# Antibody Fv variants against a Frog virus 3 sulfhydryl oxidase

The target was the ERV/ALR sulfhydryl oxidase domain of putative FAD-linked sulfhydryl oxidase 088R from Frog virus 3.

Target sequence: GPFGPSGFGPSMWFTMHSGAAERAIRGGYLTENEKAAWESWLRNLWVCIPCESCRRHYMGIVNAVDFGSVNTGDKVFRLTVDIHNMVNARLNKPHVTLQKAICIY

Starting Fv, numbered sequentially along each chain: VH: EVQLVQSGAEVKKPGESLKISCKGSGYSSNNKQIGWVRQMPGKGLEWMGDIDLGDSRITYSEKFKVQVTISADKSISTAYLQWSSLKASDTAMYYCARDSDDPFSDLLWALPYWGQGTLVTVSS VL: DIVMTQTPLSLSVTPGQPASISCRSSQSLIYEFIKPTLHWYLQKPGQSPQLLIYKVSNRASGVPDRFSGSGSGTDFTLKISRVEAEDVGVYYCSQYKYEPRTFGQGTKVEIK

This is the structural model for those sequences.
């Protein structure tokens, strides 16, 4: 994947998806603090990406996100799937469907 | 200011080799995606492929993957498009293009920067 | 490769009148929370292509507000509210949701 060695990519996706899935299970609207925290974390995750072209690519994705509309746990989870699929589309990897992501994460 | 300067026009015969260049300049790092676009006489734009100067990853359009070779010299911010044996059907204008310098730009993956074009004419 | 199909391929417009160009992708370009990577380029006679609209509806720097983009899914539209002489050229849509990037076949806009 674009995150360098095979060890870092899967671990990063797992962390992102499992955290968002747990929040989605809890339901309801995000508090303003939660919304800000998710936005800040996702926007700045690039610092942990070891490949320069991968970092730049990820930055472009998150700069195109409408974070204002992401106000429930379910939407955070679906956003993480969108980000993952946009990365995979550039890599010509299969899309992770929302149903498959729910089952795995 | 980001500029893409391409090598000059070429007149070649079928069977000859050719390597054309696209040199980027500006204020940012050499770690950028540079792509090649063919425009046959009187025809539309065709994406041929690209190279990411950051990790040298190359992506080809299926149509072009056996017809041309894309490469780069990161040390001089230059991408190359190369034919081992030109055909008359390779006669076209060739543009290079690249995405924004700014990693926070909405323009990432859009092509705001284009070279001036290199006209390649292949005739007997 | 994703096929981008433009209609019409040629358009003759009386100055001051509107113009509309359609672009259809062979697969959906939609992400729920991320703007689609569907762009429009203009190639004026004798010039290199220039970015006109990015991510469906955003005008590039210096592009007049008579240009607007819209669309969703597989169907996207570029509109020029009042065509001027300087708008002549060939308009291309392009996608980059999937590798490789692909262009529509182009729509030539002329003044009649």
């Amino acid at each position: 994947g674009p995150f360098g060695p095979s060890g870092f990519g899967p671990s990063m996706w797992f962390t992102m998806h499992s955290g968002a899935a747990e929040r989605a299970i809890r339901g309801g609207y995000l508090t303003e603090n939660e919304k800000a925290a998710w936005e800040s974390w996702l926007r700045n995750l690039w610092v942990c990406i070891p490949c320069e072209s991968c970092r730049r690519h990820y930055m472009g994705i998150v700069n195109a996100v409408d974070f204002g509309s992401v106000n429930t746990g379910d939407k955070v989870f679906r956003l993480t799937v969108d980000i993952h699929n946009m990365v995979n589309a550039r890599l010509n990897k299969p899309h992770v469907t929302l149903q498959k992501a729910i089952c795995i994460y | 200011e980001v500029q893409l300067v391409q090598s000059g026009a070429e007149v070649k015969k079928p069977g000859e080799s050719l390597k054309i260049s696209c040199k980027g300049s500006g204020y940012s790092s050499n770690n950028k995606q540079i792509g090649w676009v063919r425009q046959m006489p009187g025809k539309g734009l065709e994406w041929m492929g690209d190279i990411d100067l950051g990790d040298s990853r190359i992506t080809y359009s299926e149509k072009f993957k056996v017809q041309v070779t894309i490469s780069a010299d990161k040390s001089i911010s230059t991408a190359y498009l190369q034919w081992s044996s030109l055909k008359a059907s390779d006669t076209a204008m060739y543009y290079c293009a690249r995405d924004s310098d700014d990693p926070f730009s909405d323009l990432l993956w859009a092509l705001p920067y284009w070279g001036q074009g290199t006209l390649v004419t292949v005739s007997s | 490769d994703i096929v981008m199909t433009q209609t019409p391929l040629s358009l003759s417009v009386t100055p001051g009148q509107p113009a509309s160009i359609s672009c259809r992708s062979s697969q959906s370009l939609i992400y729920e929370f991320i703007k689609p990577t569907l762009h429009w380029y203009l190639q004026k006679p004798g010039q290199s292509p220039q970015l006109l609209i990015y991510k469906v509806s955003n005008r590039a720097s210096g592009v007049p507000d008579r240009f607007s983009g819209s669309g969703s899914g597989t169907d996207f539209t570029l509109k020029i509210s009042r065509v001027e002489a300087e708008d002549v050229g060939v308009y291309y849509c392009s996608q980059y949701k999937y590798e490789p990037r692909t262009f529509g076949q182009g729509t030539k806009v002329e003044i009649k």

All structures and outcomes here reflect a prediction model's view of the interface, not laboratory measurements.

## Variant 1

Given VL Phe33Tyr/Tyr98Asp, the model expected diminished binding. In the starting design, VL Phe33 lay against target Val70, Lys75, Arg78 and Leu79, and VL Tyr98 against target Ala89 and His95. Neither replacement could be placed reliably, so contacts could not explain the loss. The starting design remained the parent.

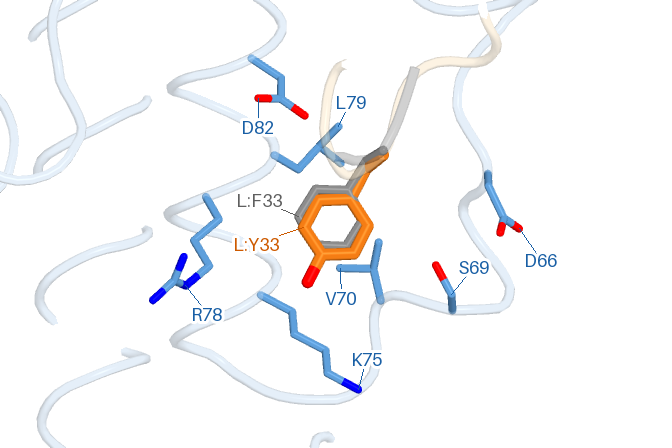
VL Phe33Tyr, with the old side chain gray, the new one orange, and target residues including Val70, Lys75, Arg78 and Leu79 blue. Dashes in these pictures mark polar contacts in a single prediction; the text counts only contacts that most of the models share.

## Variant 2

The predicted consequence of VH Arg57Ile with VL Phe33Asp was weakened binding. VH Arg57 had only grazed target Leu91, whereas VL Phe33 had been well packed. The new geometry was uncertain, but exchanging that ring for a carboxylate seemed the likelier cost. Neither edit was kept.

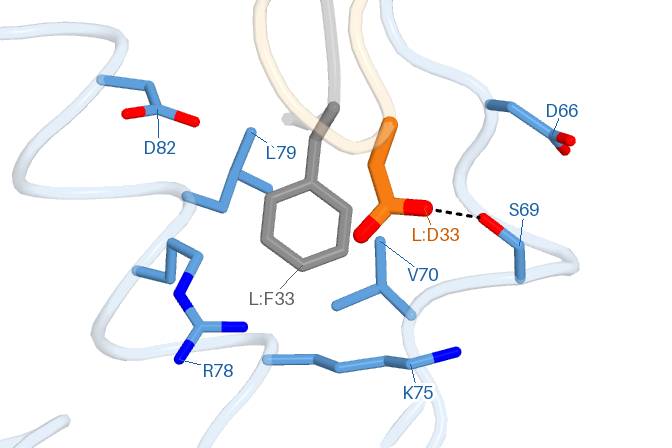
VL Phe33Asp with target Val70, Lys75, Arg78, Leu79 and Asp82.

## Variant 3

According to the prediction, VH Gly54Ser/Leu108Asn made the binder better at holding the target. Where glycine had made no stable contact, VH Ser54 touched target Glu52 and hydrogen-bonded to target Arg56. VH Asn108 kept leucine's contact with target Gly60 but not Arg56, and VL Tyr96 lost its hydrogen bond to target Arg90. A small hydroxyl group plausibly suited the charged patch, although neither edit was tested alone. This variant became the parent.

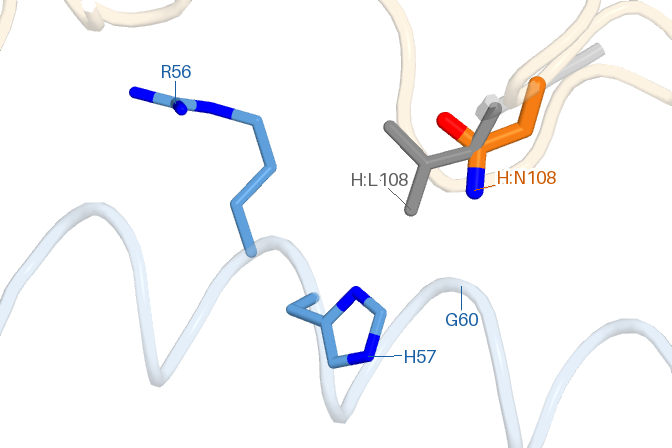
VH Leu108Asn with target Arg56, His57 and Gly60.

## Variant 4

Given VL Thr37Phe, the model expected improved binding. This CDR-L1 threonine had scarcely reached target Met86, while phenylalanine rested on both Ala64 and Met86. Covering that nonpolar surface apparently outweighed the packing lost between VL Glu32 and target Arg78, and between VL Ile34 and target Val65. The edit was carried forward.

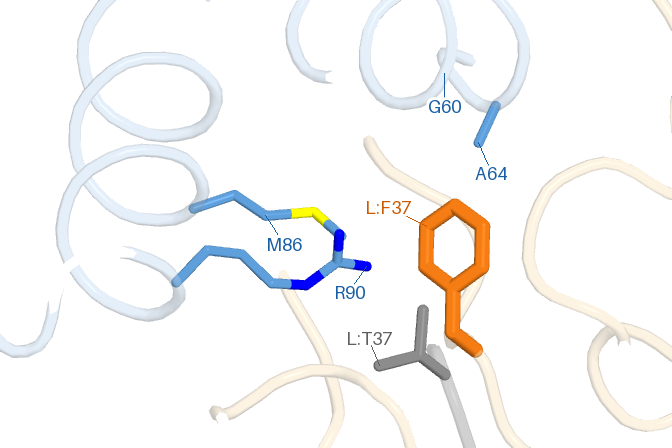
VL Thr37Phe with target Gly60, Ala64, Met86 and Arg90.

## Variant 5

The computed consequence of VH Arg57Lys/Trp109Phe was roughly preserved binding. In CDR-H3, VH Trp109 had spanned target His57, Gly60, Ile61, Met86 and Arg90, of which phenylalanine retained only His57 and Gly60. VH Lys57, like the arginine, stayed peripheral. A new salt bridge from VH Asp50 to target Arg90 may have offset the smaller ring. The parent was retained.

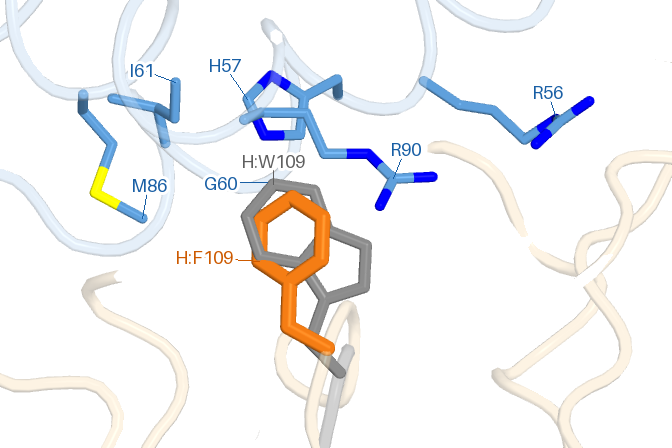
VH Trp109Phe with target His57, Gly60, Ile61, Met86 and Arg90.

## Variant 6

According to the prediction, VH Trp109Phe with VL Tyr98Asp left the binder about as good at holding the target. This time VH Phe109 kept tryptophan's contacts except target Arg90. VL Asp98 lost target His95 and only brushed Ala89, suggesting that the tyrosine ring was dispensable. Neither edit was adopted.

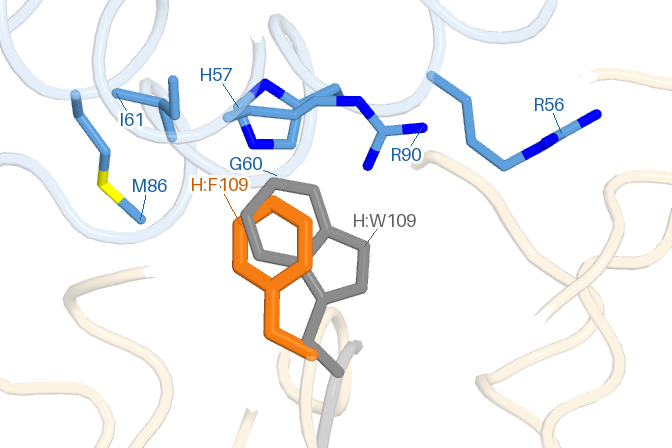
VH Trp109Phe beside target His57, Gly60, Ile61 and Met86.

## Variant 7

Given VH Asp52His/Pro103Met with VL Tyr98Asn, the model expected slightly improved binding. VH Pro103 had touched only target Met59. Methionine also reached Trp46 and Arg56 and made a backbone hydrogen bond to target Asn63. This wider CDR-H3 footprint may have repaid the loss of the VH Asp52 salt bridge and VH Ser54 hydrogen bond to target Arg56. VH His52 stayed against target Ser53, while VL Asn98 gave up most of tyrosine's packing. All three edits entered the parent.

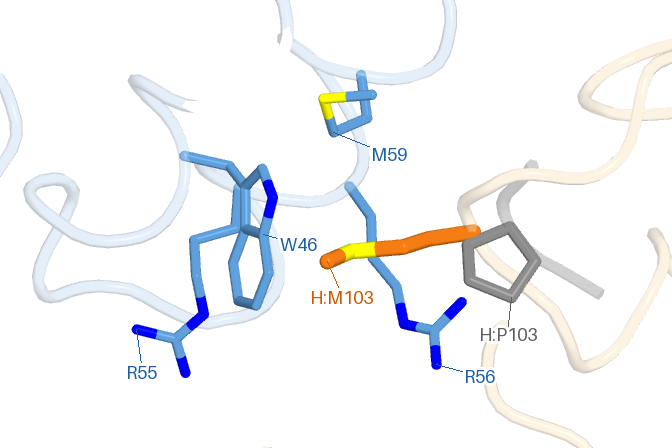
VH Pro103Met with target Trp46, Arg55, Arg56 and Met59.

## Variant 8

The predicted consequence of VL Phe33Trp/Asn98Ala was greatly weakened binding. Tryptophan met the same side chains as phenylalanine, but both it and VL Glu32 lost their backbone hydrogen bonds to target Asp82, and VL Ile34 left target Ile83. VL Ala98 sat more closely against target Ala89 than asparagine had. The bulkier ring probably displaced CDR-L1, though its effect was not isolated. The parent stood.

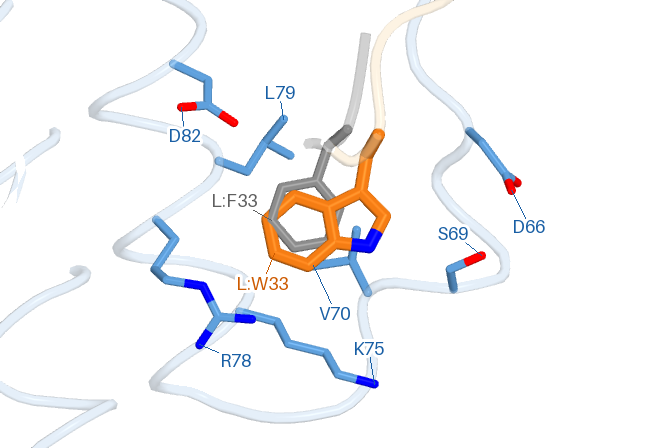
VL Phe33Trp with target Asp66, Val70, Arg78, Leu79 and Asp82.

## Variant 9

According to the prediction, VH Lys32Tyr/Trp109Phe with VL Asn98Asp made the binder little better or worse at holding the target. VH Tyr32 removed a positive charge near target Arg56 but made scant contact. VH Phe109 traded target Arg90 for Met86, and VH Asp50 again paired with Arg90. VL position 98 still only skimmed target Ala89. Gains and losses seemed to balance, and the parent was kept.

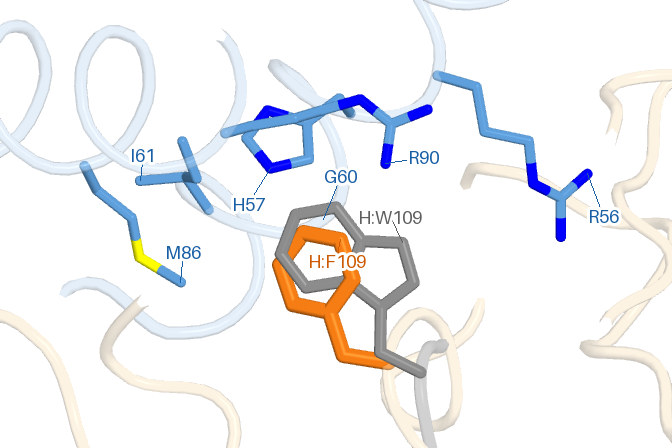
VH Trp109Phe among target His57, Ile61, Met86 and Arg90.

## Variant 10

Given VH Phe104Asn with VL Lys97Tyr, the model expected diminished binding. VH Phe104 had covered target Trp46 and Met59, whereas asparagine offered only a backbone hydrogen bond to target Asn63. VL Tyr97 firmed up lysine's marginal contact with target Met86, but VH Trp109 and VL Tyr96 lost interactions with target Arg90. Stripping a ring from the hydrophobic patch was a plausible cause. Both edits were dropped.

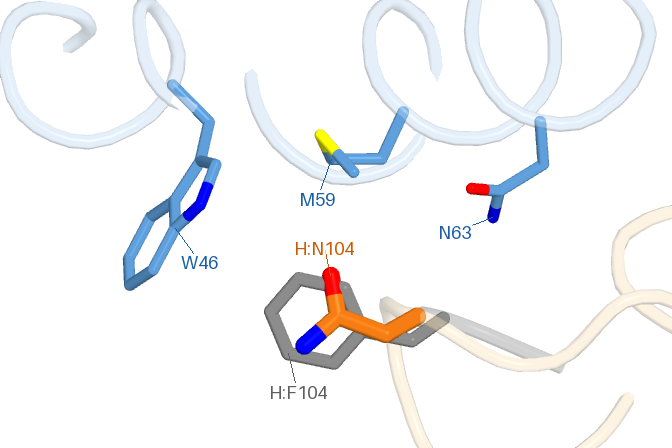
VH Phe104Asn with target Trp46, Met59 and Asn63.

## Variant 11

The modelled consequence of VH His52Gln/Ser54Phe/Met103Phe was essentially preserved binding. VH Gln52 let go of target Ser53, while VH Phe54 spread across target Glu52, Ser53 and Arg56, where serine had made little contact. VH Phe103 kept methionine's partners and added target Arg55, suggesting that either large hydrophobic side chain could serve. The parent was unchanged.

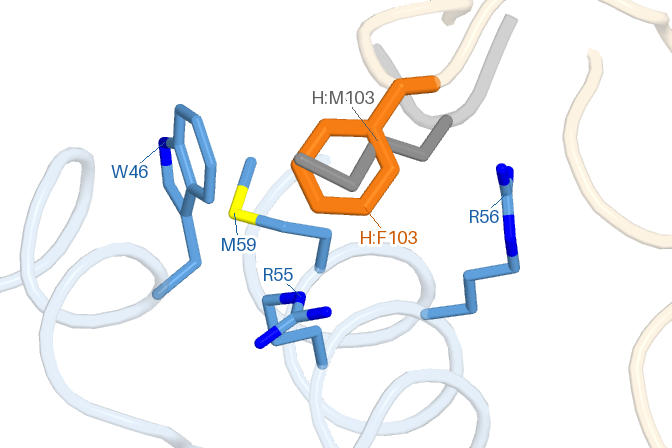
VH Met103Phe with target Trp46, Arg55, Arg56 and Met59.

## Variant 12

According to the prediction, VH Arg57Asp with VL Glu99Pro made the binder slightly better at holding the target. The charge reversal in CDR-H2 replaced a hydrogen bond to target Ser53 with a salt bridge to target Arg56. VH Asp55 made the same exchange, though it drew near the like-charged target Glu52. VL Pro99 kept glutamate's packing against target Arg90. Better charge pairing may have supplied the small gain, and both edits were carried forward.

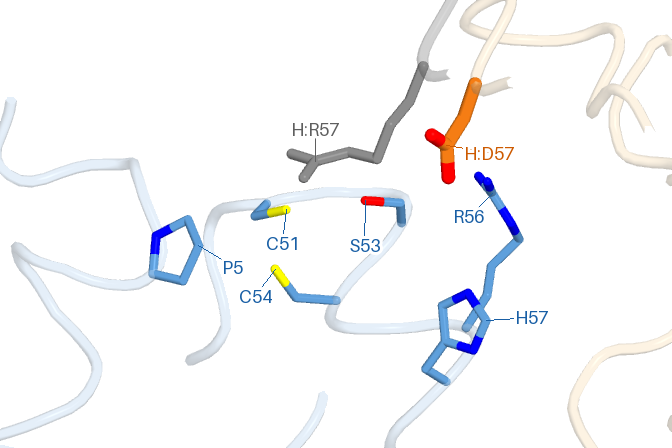
VH Arg57Asp with target Ser53, Arg56 and His57.

## Variant 13

Given VH His52Asp/Phe104His/Trp109Phe, the model expected diminished binding. VH Asp52 replaced histidine's hydrogen bond to target Arg56 with a salt bridge, but VH Asp55 lost its own bridge. VH His104 kept target Trp46 and gained a backbone hydrogen bond to Asn63, yet lost Met59. VH Phe109 matched tryptophan's contacts and had been tolerated before, so suspicion fell on the other two edits. The parent stayed in place.

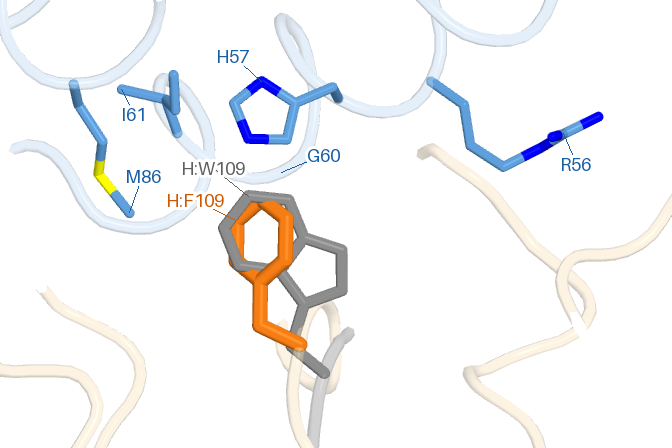
VH Trp109Phe with target Arg56, His57, Gly60 and Ile61.

## Variant 14

The predicted consequence of VH Asp102Asn with VL Arg101Tyr was largely preserved binding. Neither original residue had engaged the target consistently, nor did VH Asn102. VL Tyr101 leaned on target Arg90 and hydrogen-bonded to it, and VL Lys97 added a backbone hydrogen bond there. Losing the backbone hydrogen bond between VH Ser105 and target Asn63 perhaps cancelled the benefit. The edits were set aside.

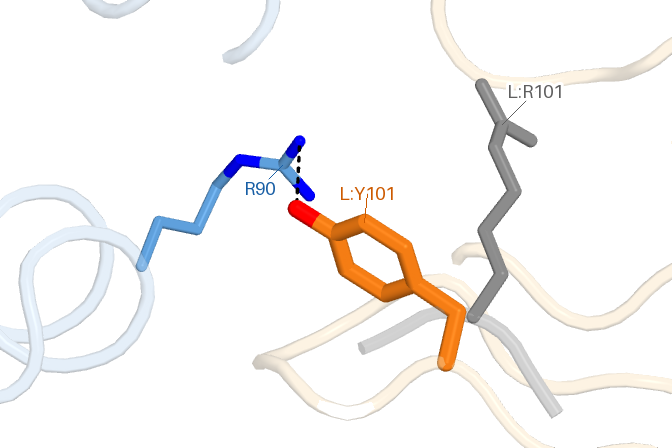
VL Arg101Tyr with target Arg90.

## Variant 15

According to the prediction, VH Ile34Val with VL Arg101Tyr left the binder's hold on the target about the same. VH position 34 had no lasting target contact before or after. VL Tyr101 again engaged target Arg90, and VH Ser105 again lost its bond to target Asn63, suggesting the same trade. The parent was retained.

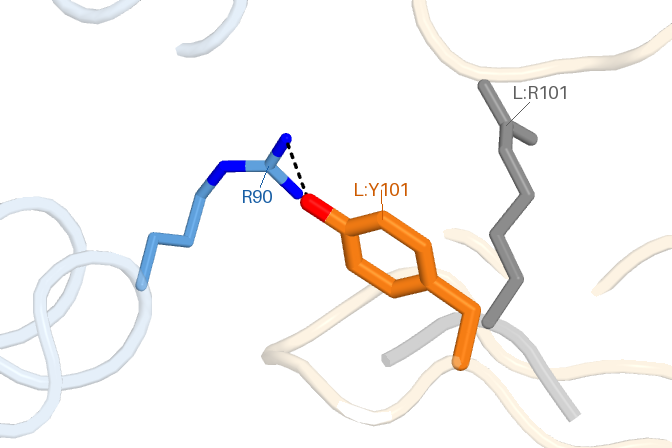
VL Arg101Tyr beside target Arg90.

## Variant 16

Given VH Ile34Val with VL Ile30Thr, the model expected improved binding. Neither position, in CDR-H1 and CDR-L1 respectively, touched the target steadily with either side chain. VL Lys97 gained a backbone hydrogen bond to target Arg90, but that had also appeared in variant 14 without a net benefit. The contacts thus left the gain unexplained. Both edits were kept.

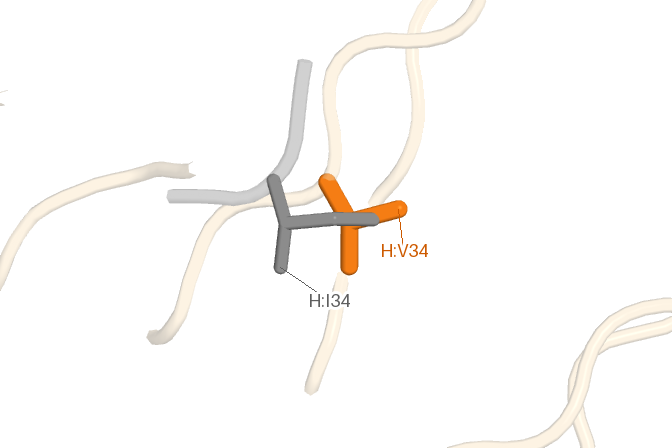
VH Ile34Val, with no target residue near enough to draw.

## Variant 17

The computed consequence of VH Ser54Asp/Trp109Gln was weakened binding. VH Ser54 had hydrogen-bonded to target Glu52 and Arg56. Aspartate instead put a negative charge against Glu52, and the salt bridges from VH Asp55 and VH Asp57 to target Arg56 disappeared. VH Gln109 hydrogen-bonded to target Arg90 but gave up tryptophan's packing there and across His57, Gly60 and Ile61. Either repulsion or the missing ring could have been responsible, and neither edit was kept.

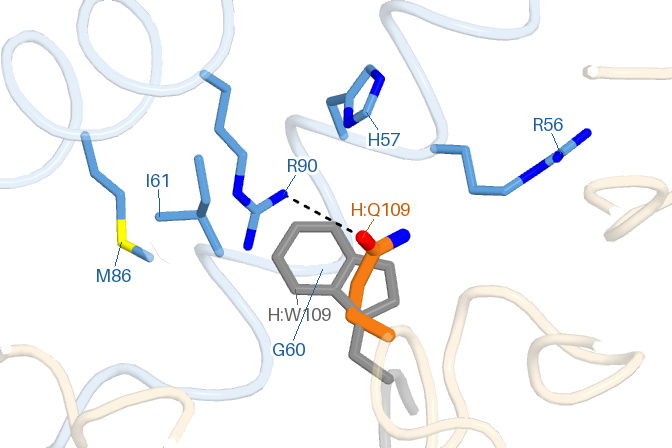
VH Trp109Gln with target His57, Gly60, Ile61 and Arg90.

## Final design

Variant 16 was the best overall, with a confidently modelled interface and far better predicted binding than the start. It carried VH Ile34Val/Asp52His/Gly54Ser/Arg57Asp/Pro103Met/Leu108Asn and VL Ile30Thr/Thr37Phe/Tyr98Asn/Glu99Pro.

Final sequence: VH: EVQLVQSGAEVKKPGESLKISCKGSGYSSNNKQVGWVRQMPGKGLEWMGDIHLSDSDITYSEKFKVQVTISADKSISTAYLQWSSLKASDTAMYYCARDSDDMFSDLNWALPYWGQGTLVTVSS VL: DIVMTQTPLSLSVTPGQPASISCRSSQSLTYEFIKPFLHWYLQKPGQSPQLLIYKVSNRASGVPDRFSGSGSGTDFTLKISRVEAEDVGVYYCSQYKNPPRTFGQGTKVEIK

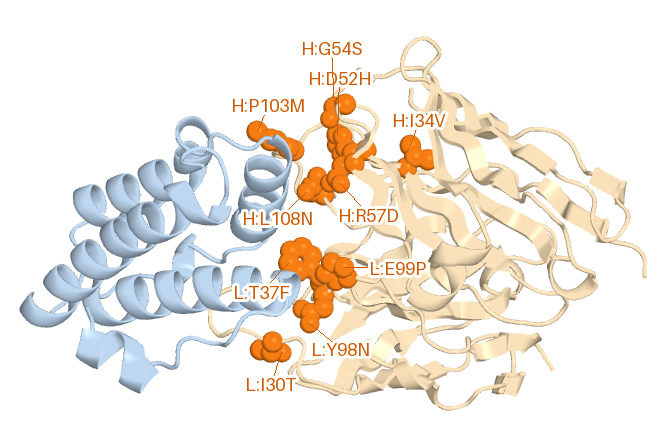
The final complex, with the target pale blue, the binder pale orange, and side chains that differ from the start as orange spheres.

## What the predictions favored

The predictions favored a hydrophobic CDR-L1 held by backbone hydrogen bonds. VL Phe33 sat among target Val70, Lys75, Arg78 and Leu79, while VL Tyr31, Ile34 and Phe37 covered target Met86. The ring at VL 37 was the only gain traced to a single edit.

In CDR-H3, they favored methionine or phenylalanine at VH 103 and phenylalanine at VH 104 over target Trp46 and Met59. VH 109 suited an aromatic ring over target His57, Gly60 and Ile61, with phenylalanine usually tolerated in place of tryptophan. Around target Arg56, the preferred set was polar and acidic: VH His52, Ser54, Asp55 and Asp57. VL 98 appeared permissive, and extra contact with target Arg90 through VL 101 brought no net gain.

The substitutions to avoid, each inferred from combined edits, were tyrosine, aspartate or especially tryptophan at VL 33, polar replacements for the rings at VH 104 and VH 109, and an acid at VH 54 beside target Glu52.